The binder covers a surface of a LytTR family transcriptional regulator from Vagococcus where a pair of strands and their connecting loop lie beside the C-terminal helix. The patch is largely hydrophobic, with basic side chains along the helix. The binder is an 80-residue helical minibinder. All structures and binding effects here are predicted by computation, and none has been measured.

Target sequence: MKLFFTTDSEQARDTTKITTHPDKQTSWQEMERALSQRKQLTVINAKNDRHVKLELQQVVAIETEGSMCNVQTLDGAMFLLNQRLKSVNEALANTRVMQINNQVMVNLDHVTQFVSASNARIELHLPNQLKYYVSRHYLKQFRRNFL

Starting binder: MYELIAEVRALISEIWELLEKIDDPDLEFRIAFLETYVDMVYREVESASEEEREEWREDLEEIKAYLEEVIAELKRRLSQ

Backbone model:
Amino acid sequence: MKLFFTTDSEQARDTTKITTHPDKQTSWQEMERALSQRKQLTVINAKNDRHVKLELQQVVAIETEGSMCNVQTLDGAMFLLNQRLKSVNEALANTRVMQINNQVMVNLDHVTQFVSASNARIELHLPNQLKYYVSRHYLKQFRRNFL
Amino acid sequence: MYELIAEVRALISEIWELLEKIDDPDLEFRIAFLETYVDMVYREVESASEEEREEWREDLEEIKAYLEEVIAELKRRLSQ
């Protein structure tokens, strides 16, 4: 693969534009995943109140808890995130961590099983025996992002 | 609506036949997910409101377009 870098001062500072031949569209998901792996989330260890940096790759689920969120990692550890779920969802836009119902975000890369459930829902299985429903409101977005 | 579901299921069946010749576990997982999604829609459509049926139709048309692209890509891989 040949790479060329150019600049465009009219582009917004927080954006990156990648242009490829149409035949390379099948590799876009892999490129997005590679770029998002470098994003980190600063969380709080509830046992000692220390701040910890987590790579998104280690995050399995983020669940609302009062005015804060709980973050569960692959090894089953849980951390606190002093943000509301809506704010977390906005901060993690364009990553593989997405909201699937009003209480939960999951990392799509860690979904291991799925099954349809009643009331137009899909049950997702994740590591650490976690199970969550994709609710009807989120189904279309989930389908588009999961593919 | 049932005709569209049948069309989508036929495309999924064609993809499974093509995947017998092409080893792509990630694609197999995505196709299995779409099959599960379509099965959910099939179960929900009879009791759905007119608005819900139109939303399901839009979903199925998007899935159909995606599956058609997958078929074209798989056939291209087999011809190389």
């Amino acid at each position: 693969m040949k790479l060329f870098f150019t600049t465009d001062s009219e582009q917004a500072r927080d954006t990156t534009k990648i242009t490829t031949h149409p035949d390379k569209q099948t590799s876009w998901q892999e490129m997005e995943r590679a770029l998002s792996q470098r994003k980190q989330l600063t969380v709080i260890n509830a046992k000692n109140d220390r701040h910890v940096k987590l790579e998104l790759q280690q995050v399995v689920a983020i669940e609302t808890e009062g005015s804060m969120c709980n973050v569960q990692t692959l090894d089953g550890a849980m951390f606190l995130l002093n943000q509301r779920l809506k704010s977390v969802n906005e901060a993690l836009a364009n990553t593989r961590v997405m909201q699937i119902n009003n209480q939960v975000m999951v990392n799509l890369d860690h979904v291991t099983q799925f099954v349809s459930a009643s009331n137009a829902r899909i049950e997702l299985h994740l590591p650490n025996q976690l199970k969550y429903y994709v609710s009807r409101h989120y189904l279309k977005q989930f389908r588009r992002n999961f593919l | 609506m049932y005709e569209l579901i049948a069309e989508v299921r036929a495309l999924i069946s064609e993809i499974w036949e093509l995947l017998e010749k092409i080893d792509d576990p990630d694609l197999e997982f995505r196709i299995a997910f779409l099959e599960t999604y379509v099965d959910m829609v099939y179960r929900e459509v009879e009791s759905a409101s007119e608005e819900e049926r139109e939303e399901w139709r839009e979903d199925l048309e998007e899935i159909k377009a995606y599956l058609e692209e997958v078929i074209a890509e798989l056939k291209r891989r087999l011809s190389q």

Initially, the binder's second helix lays Phe29, Phe33, Tyr37 and Met40 across the target's strands and helix, while acidic residues on its third helix face the target's Arg136, Lys140, Arg143 and Arg144. Every substitution below is in the binder, and each variant is built on and compared with the current lead, beginning with this starting design.

With Tyr37Phe/Asp59Lys, predicted affinity falls sharply. Tyr37 had rested against the target's Ile122, Leu139 and Arg143, and Asp59 had formed salt bridges with Lys140 and Arg143. The variant cannot be placed reliably on the target. A lysine facing basic residues is a plausible cause, but the lost tyrosine hydroxyl could also matter.

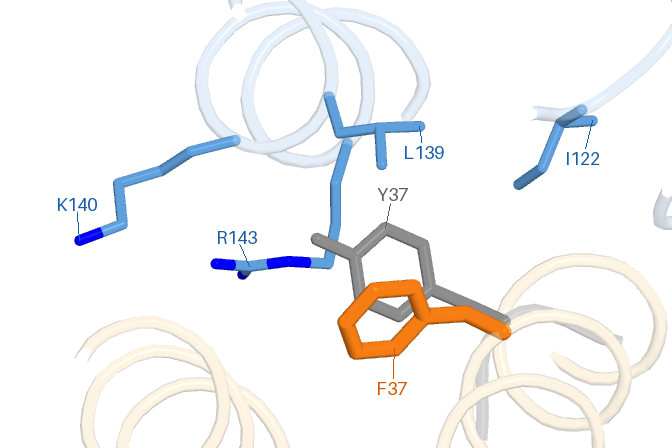
Tyr37Phe laid onto the earlier design's pose, with the old side chain in gray, the new one in orange and the target's Ile122, Leu139, Lys140 and Arg143 in blue. The close-ups each come from a single predicted structure, whose polar contacts are dashed; the discussion ignores those that don't recur across predictions.

Glu52Ala/Glu62Asp is a much poorer predicted binder. Alanine gives up the salt bridge to the target's Arg136, and the shorter Asp62 keeps its bridge to Arg143 but loses Arg144. The binder's Met40 and Trp56 also lose hydrophobic contacts, so the cost may extend beyond charge pairing.

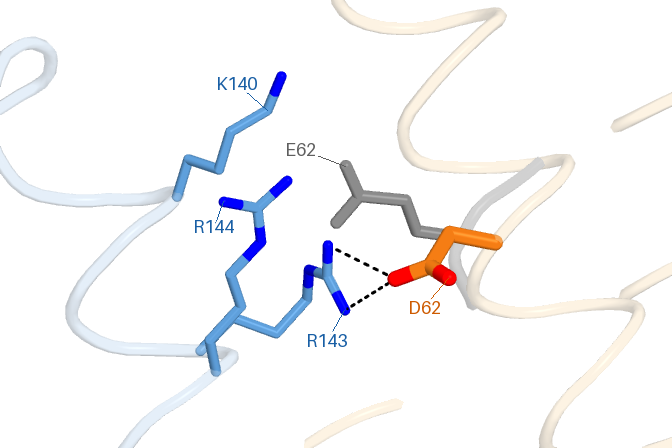
Glu62Asp with the target's Lys140, Arg143 and Arg144.

Glu62Asp/Ile63Thr underperforms in silico. Here Asp62 keeps both arginine partners, but Thr63 only grazes the target's Arg143, which isoleucine had leaned against. The binder's Tyr37 and Trp56 lose the target's Leu139, and Met40 loses Ile122, suggesting a looser fit.

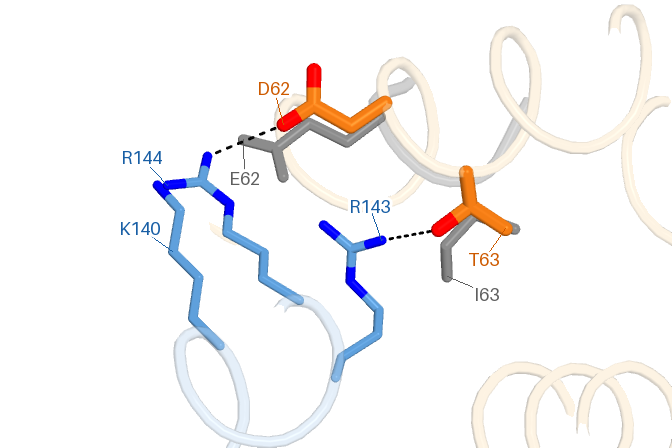
Glu62Asp/Ile63Thr near the target's Lys140, Arg143 and Arg144.

Phe29Tyr/Arg30Tyr, on the second helix, is inferior by the score. Tyr29 hydrogen-bonds to the backbone of the target's Val111 but gives up phenylalanine's packing with Val111 and Thr112. Tyr30 keeps arginine's contact with Leu147, adds Phe146 and bonds to the Arg143 backbone. New hydrogen bonds need not be a net gain, since polar groups must shed water to make them.

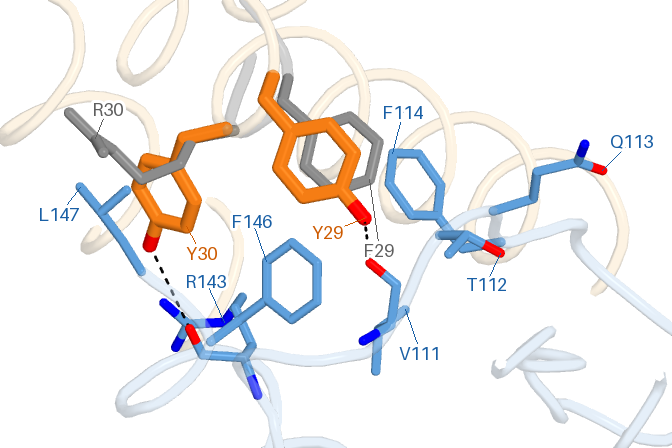
Phe29Tyr/Arg30Tyr with target residues including Val111, Phe114, Arg143, Phe146 and Leu147.

Predicted affinity drops steeply for Arg30Tyr/Glu44Tyr. Tyr30 again lies against the target's Phe146 and Leu147. Tyr44 spreads over the loop from Ser118 to Ala120, trading glutamate's bond to the Ala120 backbone for one to Asn119. The binder's Leu34, Met40 and Trp56 each lose a hydrophobic partner, so the bulky rings may disturb how the helices settle.

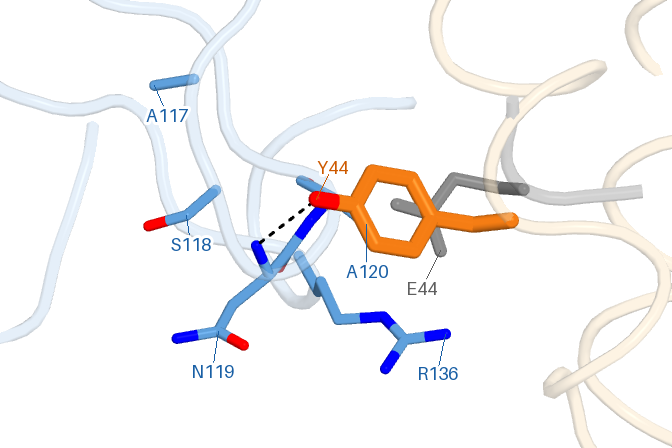
Glu44Tyr beside the target's Ala117, Ser118, Asn119, Ala120 and Arg136.

Glu44Asn/Asp59Leu leaves predicted affinity about level. Asn44 extends glutamate's hydrogen bonding with the target's Ala120 backbone to Ala117 and Asn119. Leu59 forfeits the salt bridges to Lys140 and Arg143 but still touches Arg143. A gain may be offsetting a loss, or both changes may be mild.

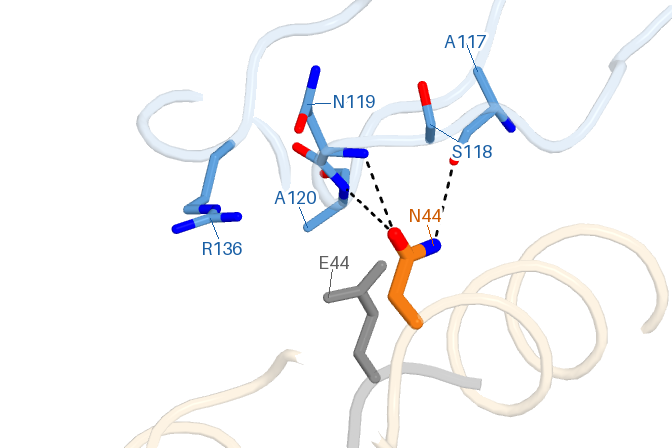
Glu44Asn beside the target's loop around Asn119 and Ala120.

Phe33Val/Tyr66Val underperforms badly in silico. Phe33 had nestled among the target's Phe114, Ile122, Phe142, Arg143 and Phe146, and valine no longer reaches Ile122 or Arg143. Val66 retains tyrosine's contact with Leu147. An underfilled pocket at position 33 is the likelier explanation, though the pair is not separated.

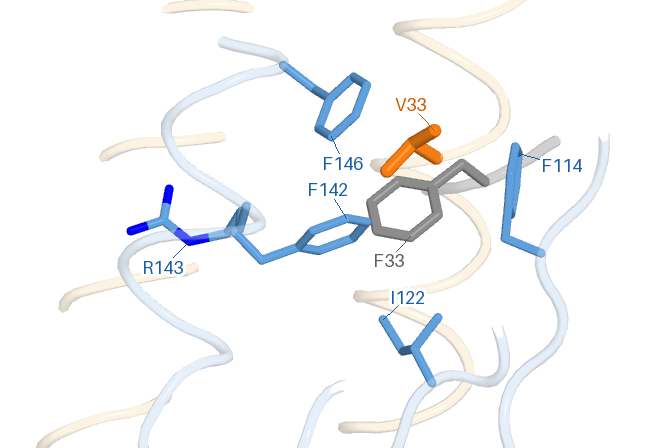
Phe33Val among the target's Phe114, Ile122, Phe142, Arg143 and Phe146.

Thr36Ala/Glu52Asp is a better predicted binder and becomes the current lead. Thr36 had touched the target's strand from Phe114 to Ser116, whereas alanine touches just Phe114. Asp52 preserves the salt bridge to Arg136, and the binder's Glu44 gains a bond to the Asn119 backbone. The shorter side chains may let the binder seat more comfortably, but neither can be credited alone.

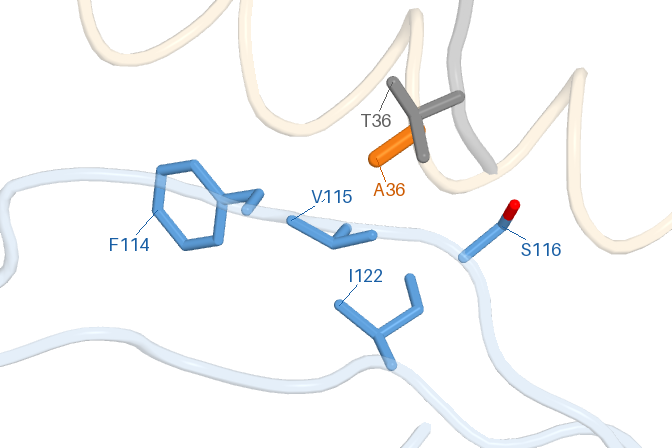
Thr36Ala with the target's Phe114, Val115, Ser116 and Ile122.

On this new background, Phe33Arg/Arg43Lys is far inferior by the score. No dependable binding mode emerges. Phe33 had filled the target's aromatic pocket, and Arg43 had hydrogen-bonded to its Ser116. Putting a charge into that greasy pocket, next to the target's Arg143, is probably the more disruptive change.

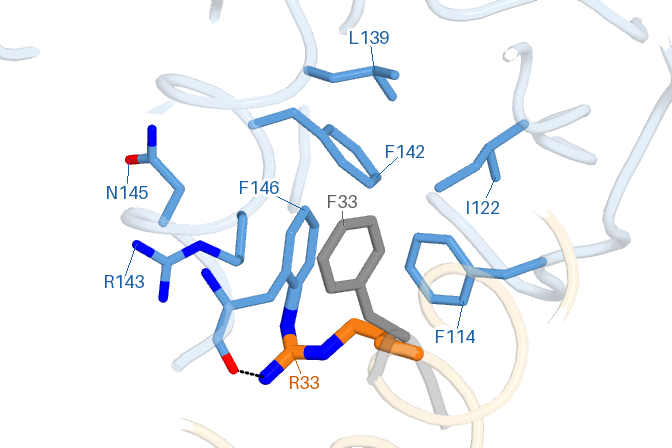
Phe33Arg with target residues including Phe114, Ile122, Phe142, Arg143 and Phe146.

Tyr37His/Asp59Lys brings a large fall in predicted affinity. Again the complex is too uncertain to read contacts from. Histidine is a smaller, more polar ring to set against the target's Ile122 and Leu139, and lysine replaces a salt bridge to Arg143 with likely repulsion. Both Asp59Lys variants also alter Tyr37, so the blame remains shared.

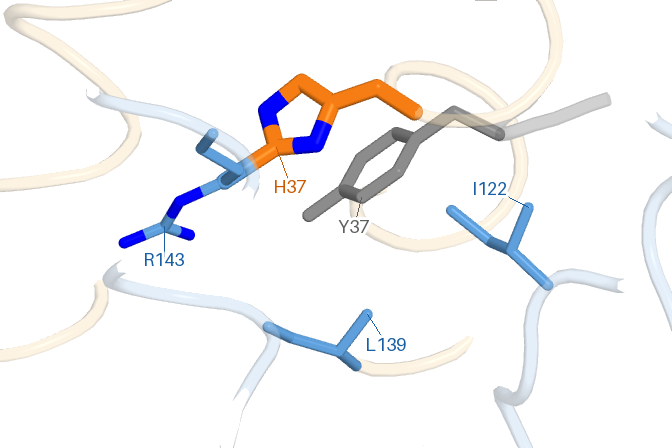
Tyr37His with the target's Ile122, Leu139 and Arg143.

Asp52Trp/Glu55Tyr is a far poorer predicted binder. In the current lead, Asp52 pairs with the target's Arg136, and Glu55 with Arg136 and Lys140. Trp52 instead lies against Arg136 and His137, while Tyr55 touches Lys140 and bonds to its backbone. Aromatic contact seems a poor replacement for charge pairing at this end of the helix.

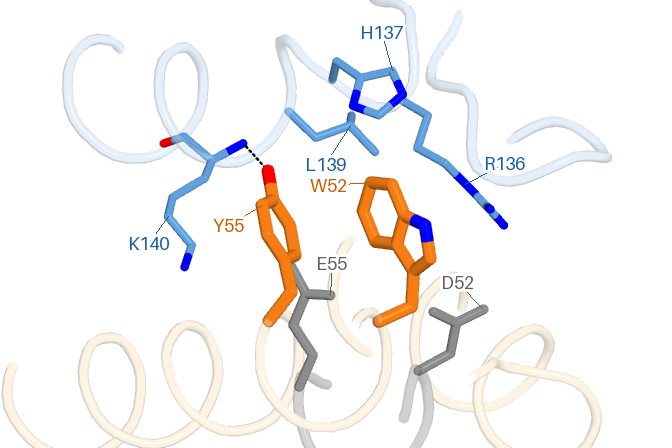
Asp52Trp/Glu55Tyr facing the target's Arg136, His137, Leu139 and Lys140.

Arg30Pro/Asp59Trp performs about the same in silico. Proline keeps arginine's contact with the target's Phe146. Trp59 loses the salt bridge to Arg143 but covers Arg143, Arg144 and Leu147, while the binder's Glu55 takes over from Asp59 and Glu62 in pairing with Arg143. As with leucine, a neutral hydrophobic residue appears tolerable at 59.

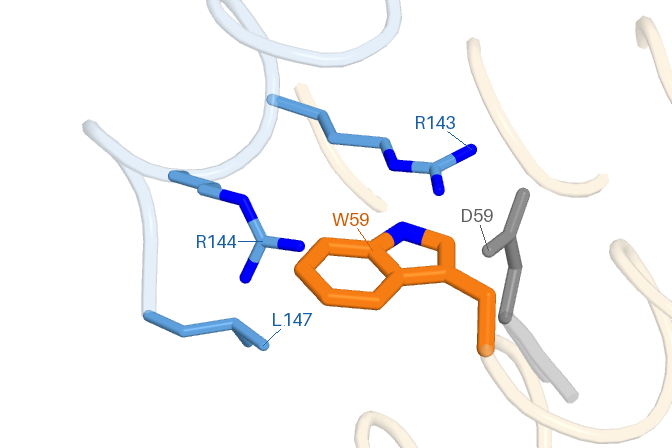
Asp59Trp with the target's Arg143, Arg144 and Leu147.

For Arg30Lys/Asp39Asn, predicted affinity falls a long way. Lys30 moves from the target's Phe146 to Leu147, bonding to its backbone. Asp39 had only brushed Ser116, and asparagine finds no lasting partner. The binder's Glu55 loses Lys140, although Asp59 gains it. These small shifts do not explain so large a drop.

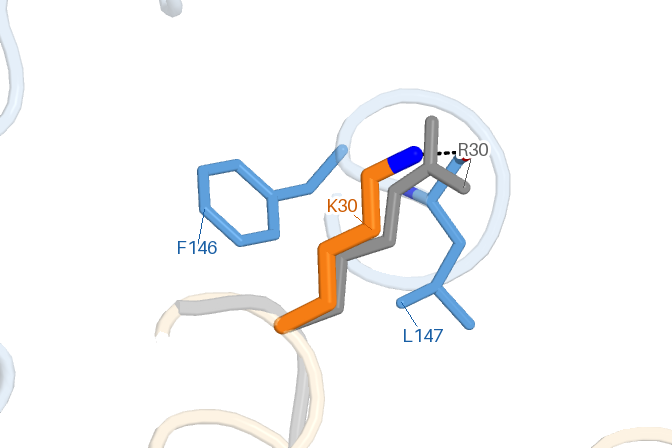
Arg30Lys near the target's Phe146 and Leu147, with the old binder laid onto the new pose.

Leu34Phe/Ile63Thr outperforms the current lead in silico and replaces it. Leucine had touched only the target's Leu147, while Phe34 also reaches Phe146. Ile63 had become a marginal contact, and Thr63 now hydrogen-bonds to Arg143. The binder's Asp59 and Glu62 gain salt bridges to Lys140 and Arg144, respectively. Ile63Thr earlier appeared in an inferior variant without this hydrogen bond, so its value may depend on its neighbors.

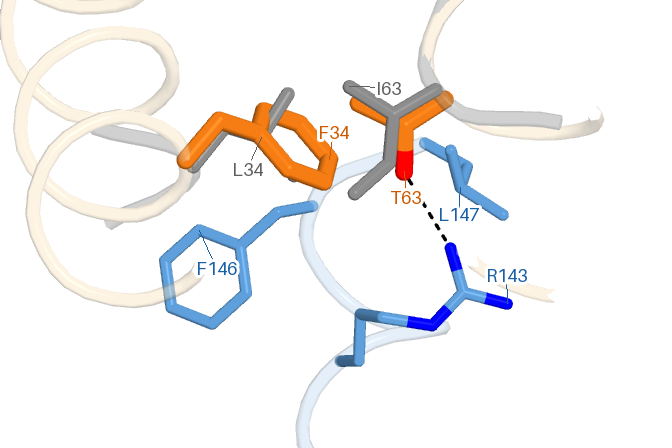
Leu34Phe/Ile63Thr with the target's Arg143, Phe146 and Leu147.

Predicted affinity is essentially unchanged by Phe34Trp/Glu62Asp. Trp34 keeps the target's Phe146 and Leu147, adds Arg143 and bonds to the Phe146 backbone. Asp62 loses glutamate's salt bridges to Arg143 and Arg144, and the Thr63 hydrogen bond disappears. The larger ring may compensate for these polar losses. The Phe34/Thr63 design stays the current lead.

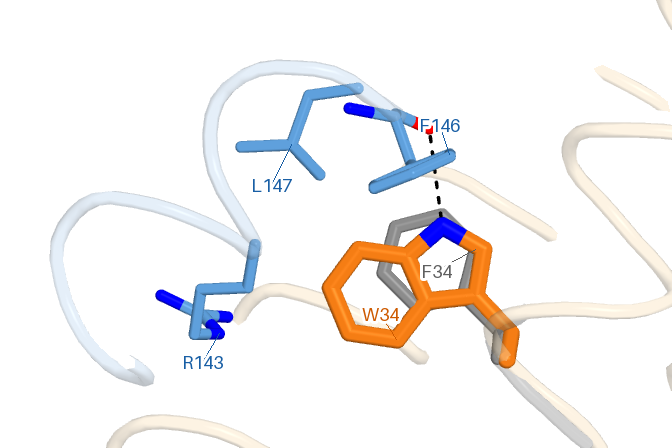
Phe34Trp with the target's Arg143, Phe146 and Leu147.

Phe33Asp/Tyr37Met is inferior by the score, and by a wide margin. It yields no trustworthy docked structure. Both rings that covered the target's Ile122 and its neighbors are gone, and burying a carboxylate among Phe114, Phe142 and Phe146 should be costly, even with Arg143 nearby.

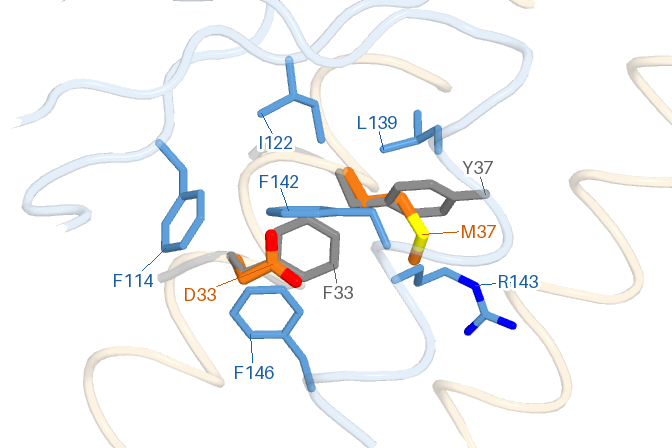
Phe33Asp/Tyr37Met laid onto the earlier design's pose, with the target's Phe114, Ile122, Leu139, Phe142, Arg143 and Phe146.

Phe29Tyr/Met40Ser lowers predicted affinity. Tyr29 keeps phenylalanine's contacts with the target's Val111, Phe114 and Phe146 and adds a bond to the Val111 backbone. Ser40 still touches Ala120 and picks up Ser116, but offers less hydrophobic surface than methionine, and the binder's Glu44 loses its bond to Ala120. Either substitution could be responsible.

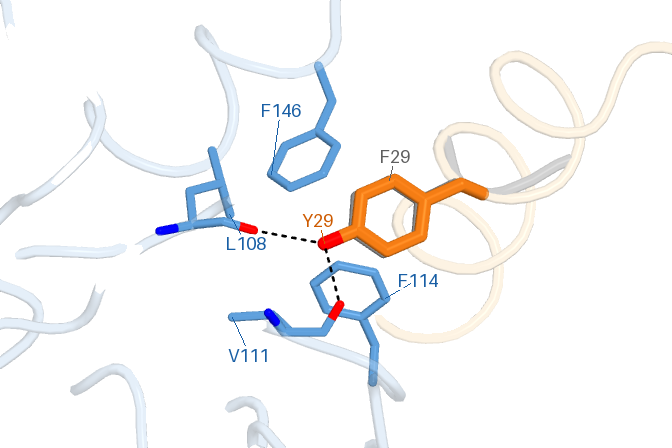
Phe29Tyr with the target's Leu108, Val111, Phe114 and Phe146, the old binder laid onto the new pose.

The best design overall therefore carries Leu34Phe/Thr36Ala/Glu52Asp/Ile63Thr. It is a far better predicted binder than the start, and its interface is modelled with confidence.

Final binder: MYELIAEVRALISEIWELLEKIDDPDLEFRIAFFEAYVDMVYREVESASEEDREEWREDLEETKAYLEEVIAELKRRLSQ

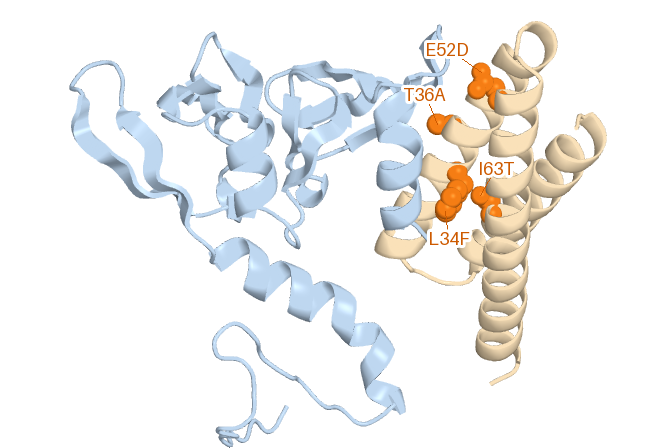
The whole final complex, with the target in pale blue, the binder in pale orange and the side chains that differ from the start as orange spheres.

Since every substitution came paired with another, advice on single positions is inference. The predictions favor an aromatic core on the binder's second helix: Phe33 in the pocket lined by the target's Phe114, Ile122, Phe142 and Phe146, Tyr37 over Ile122 and Leu139, Phe29 beside Val111, and phenylalanine or perhaps tryptophan at 34 against Phe146 and Leu147. Along the target's strand and loop, they favor a small residue at binder position 36, methionine at 40, Arg43 for the bond to Ser116, and a hydrogen-bonding glutamate or asparagine at 44.

On the third helix, they favor complementing the target's basic residues: acids at binder positions 52 and 55 toward Arg136 and Lys140, Glu62 toward Arg143 and Arg144, and Thr63 where it can bond to Arg143. Position 59 suits aspartate but also appears to accept leucine or tryptophan.

The predictions disfavor variants with small or charged residues at binder position 33, replacements for Tyr37, lysine at 59, or loss of the acid at 52. Variants with tyrosine at 29, 30 or 44 also fare worse despite new backbone hydrogen bonds, so the modelled interface seems to reward a well-filled hydrophobic core and matched charges more than added contacts at its edges.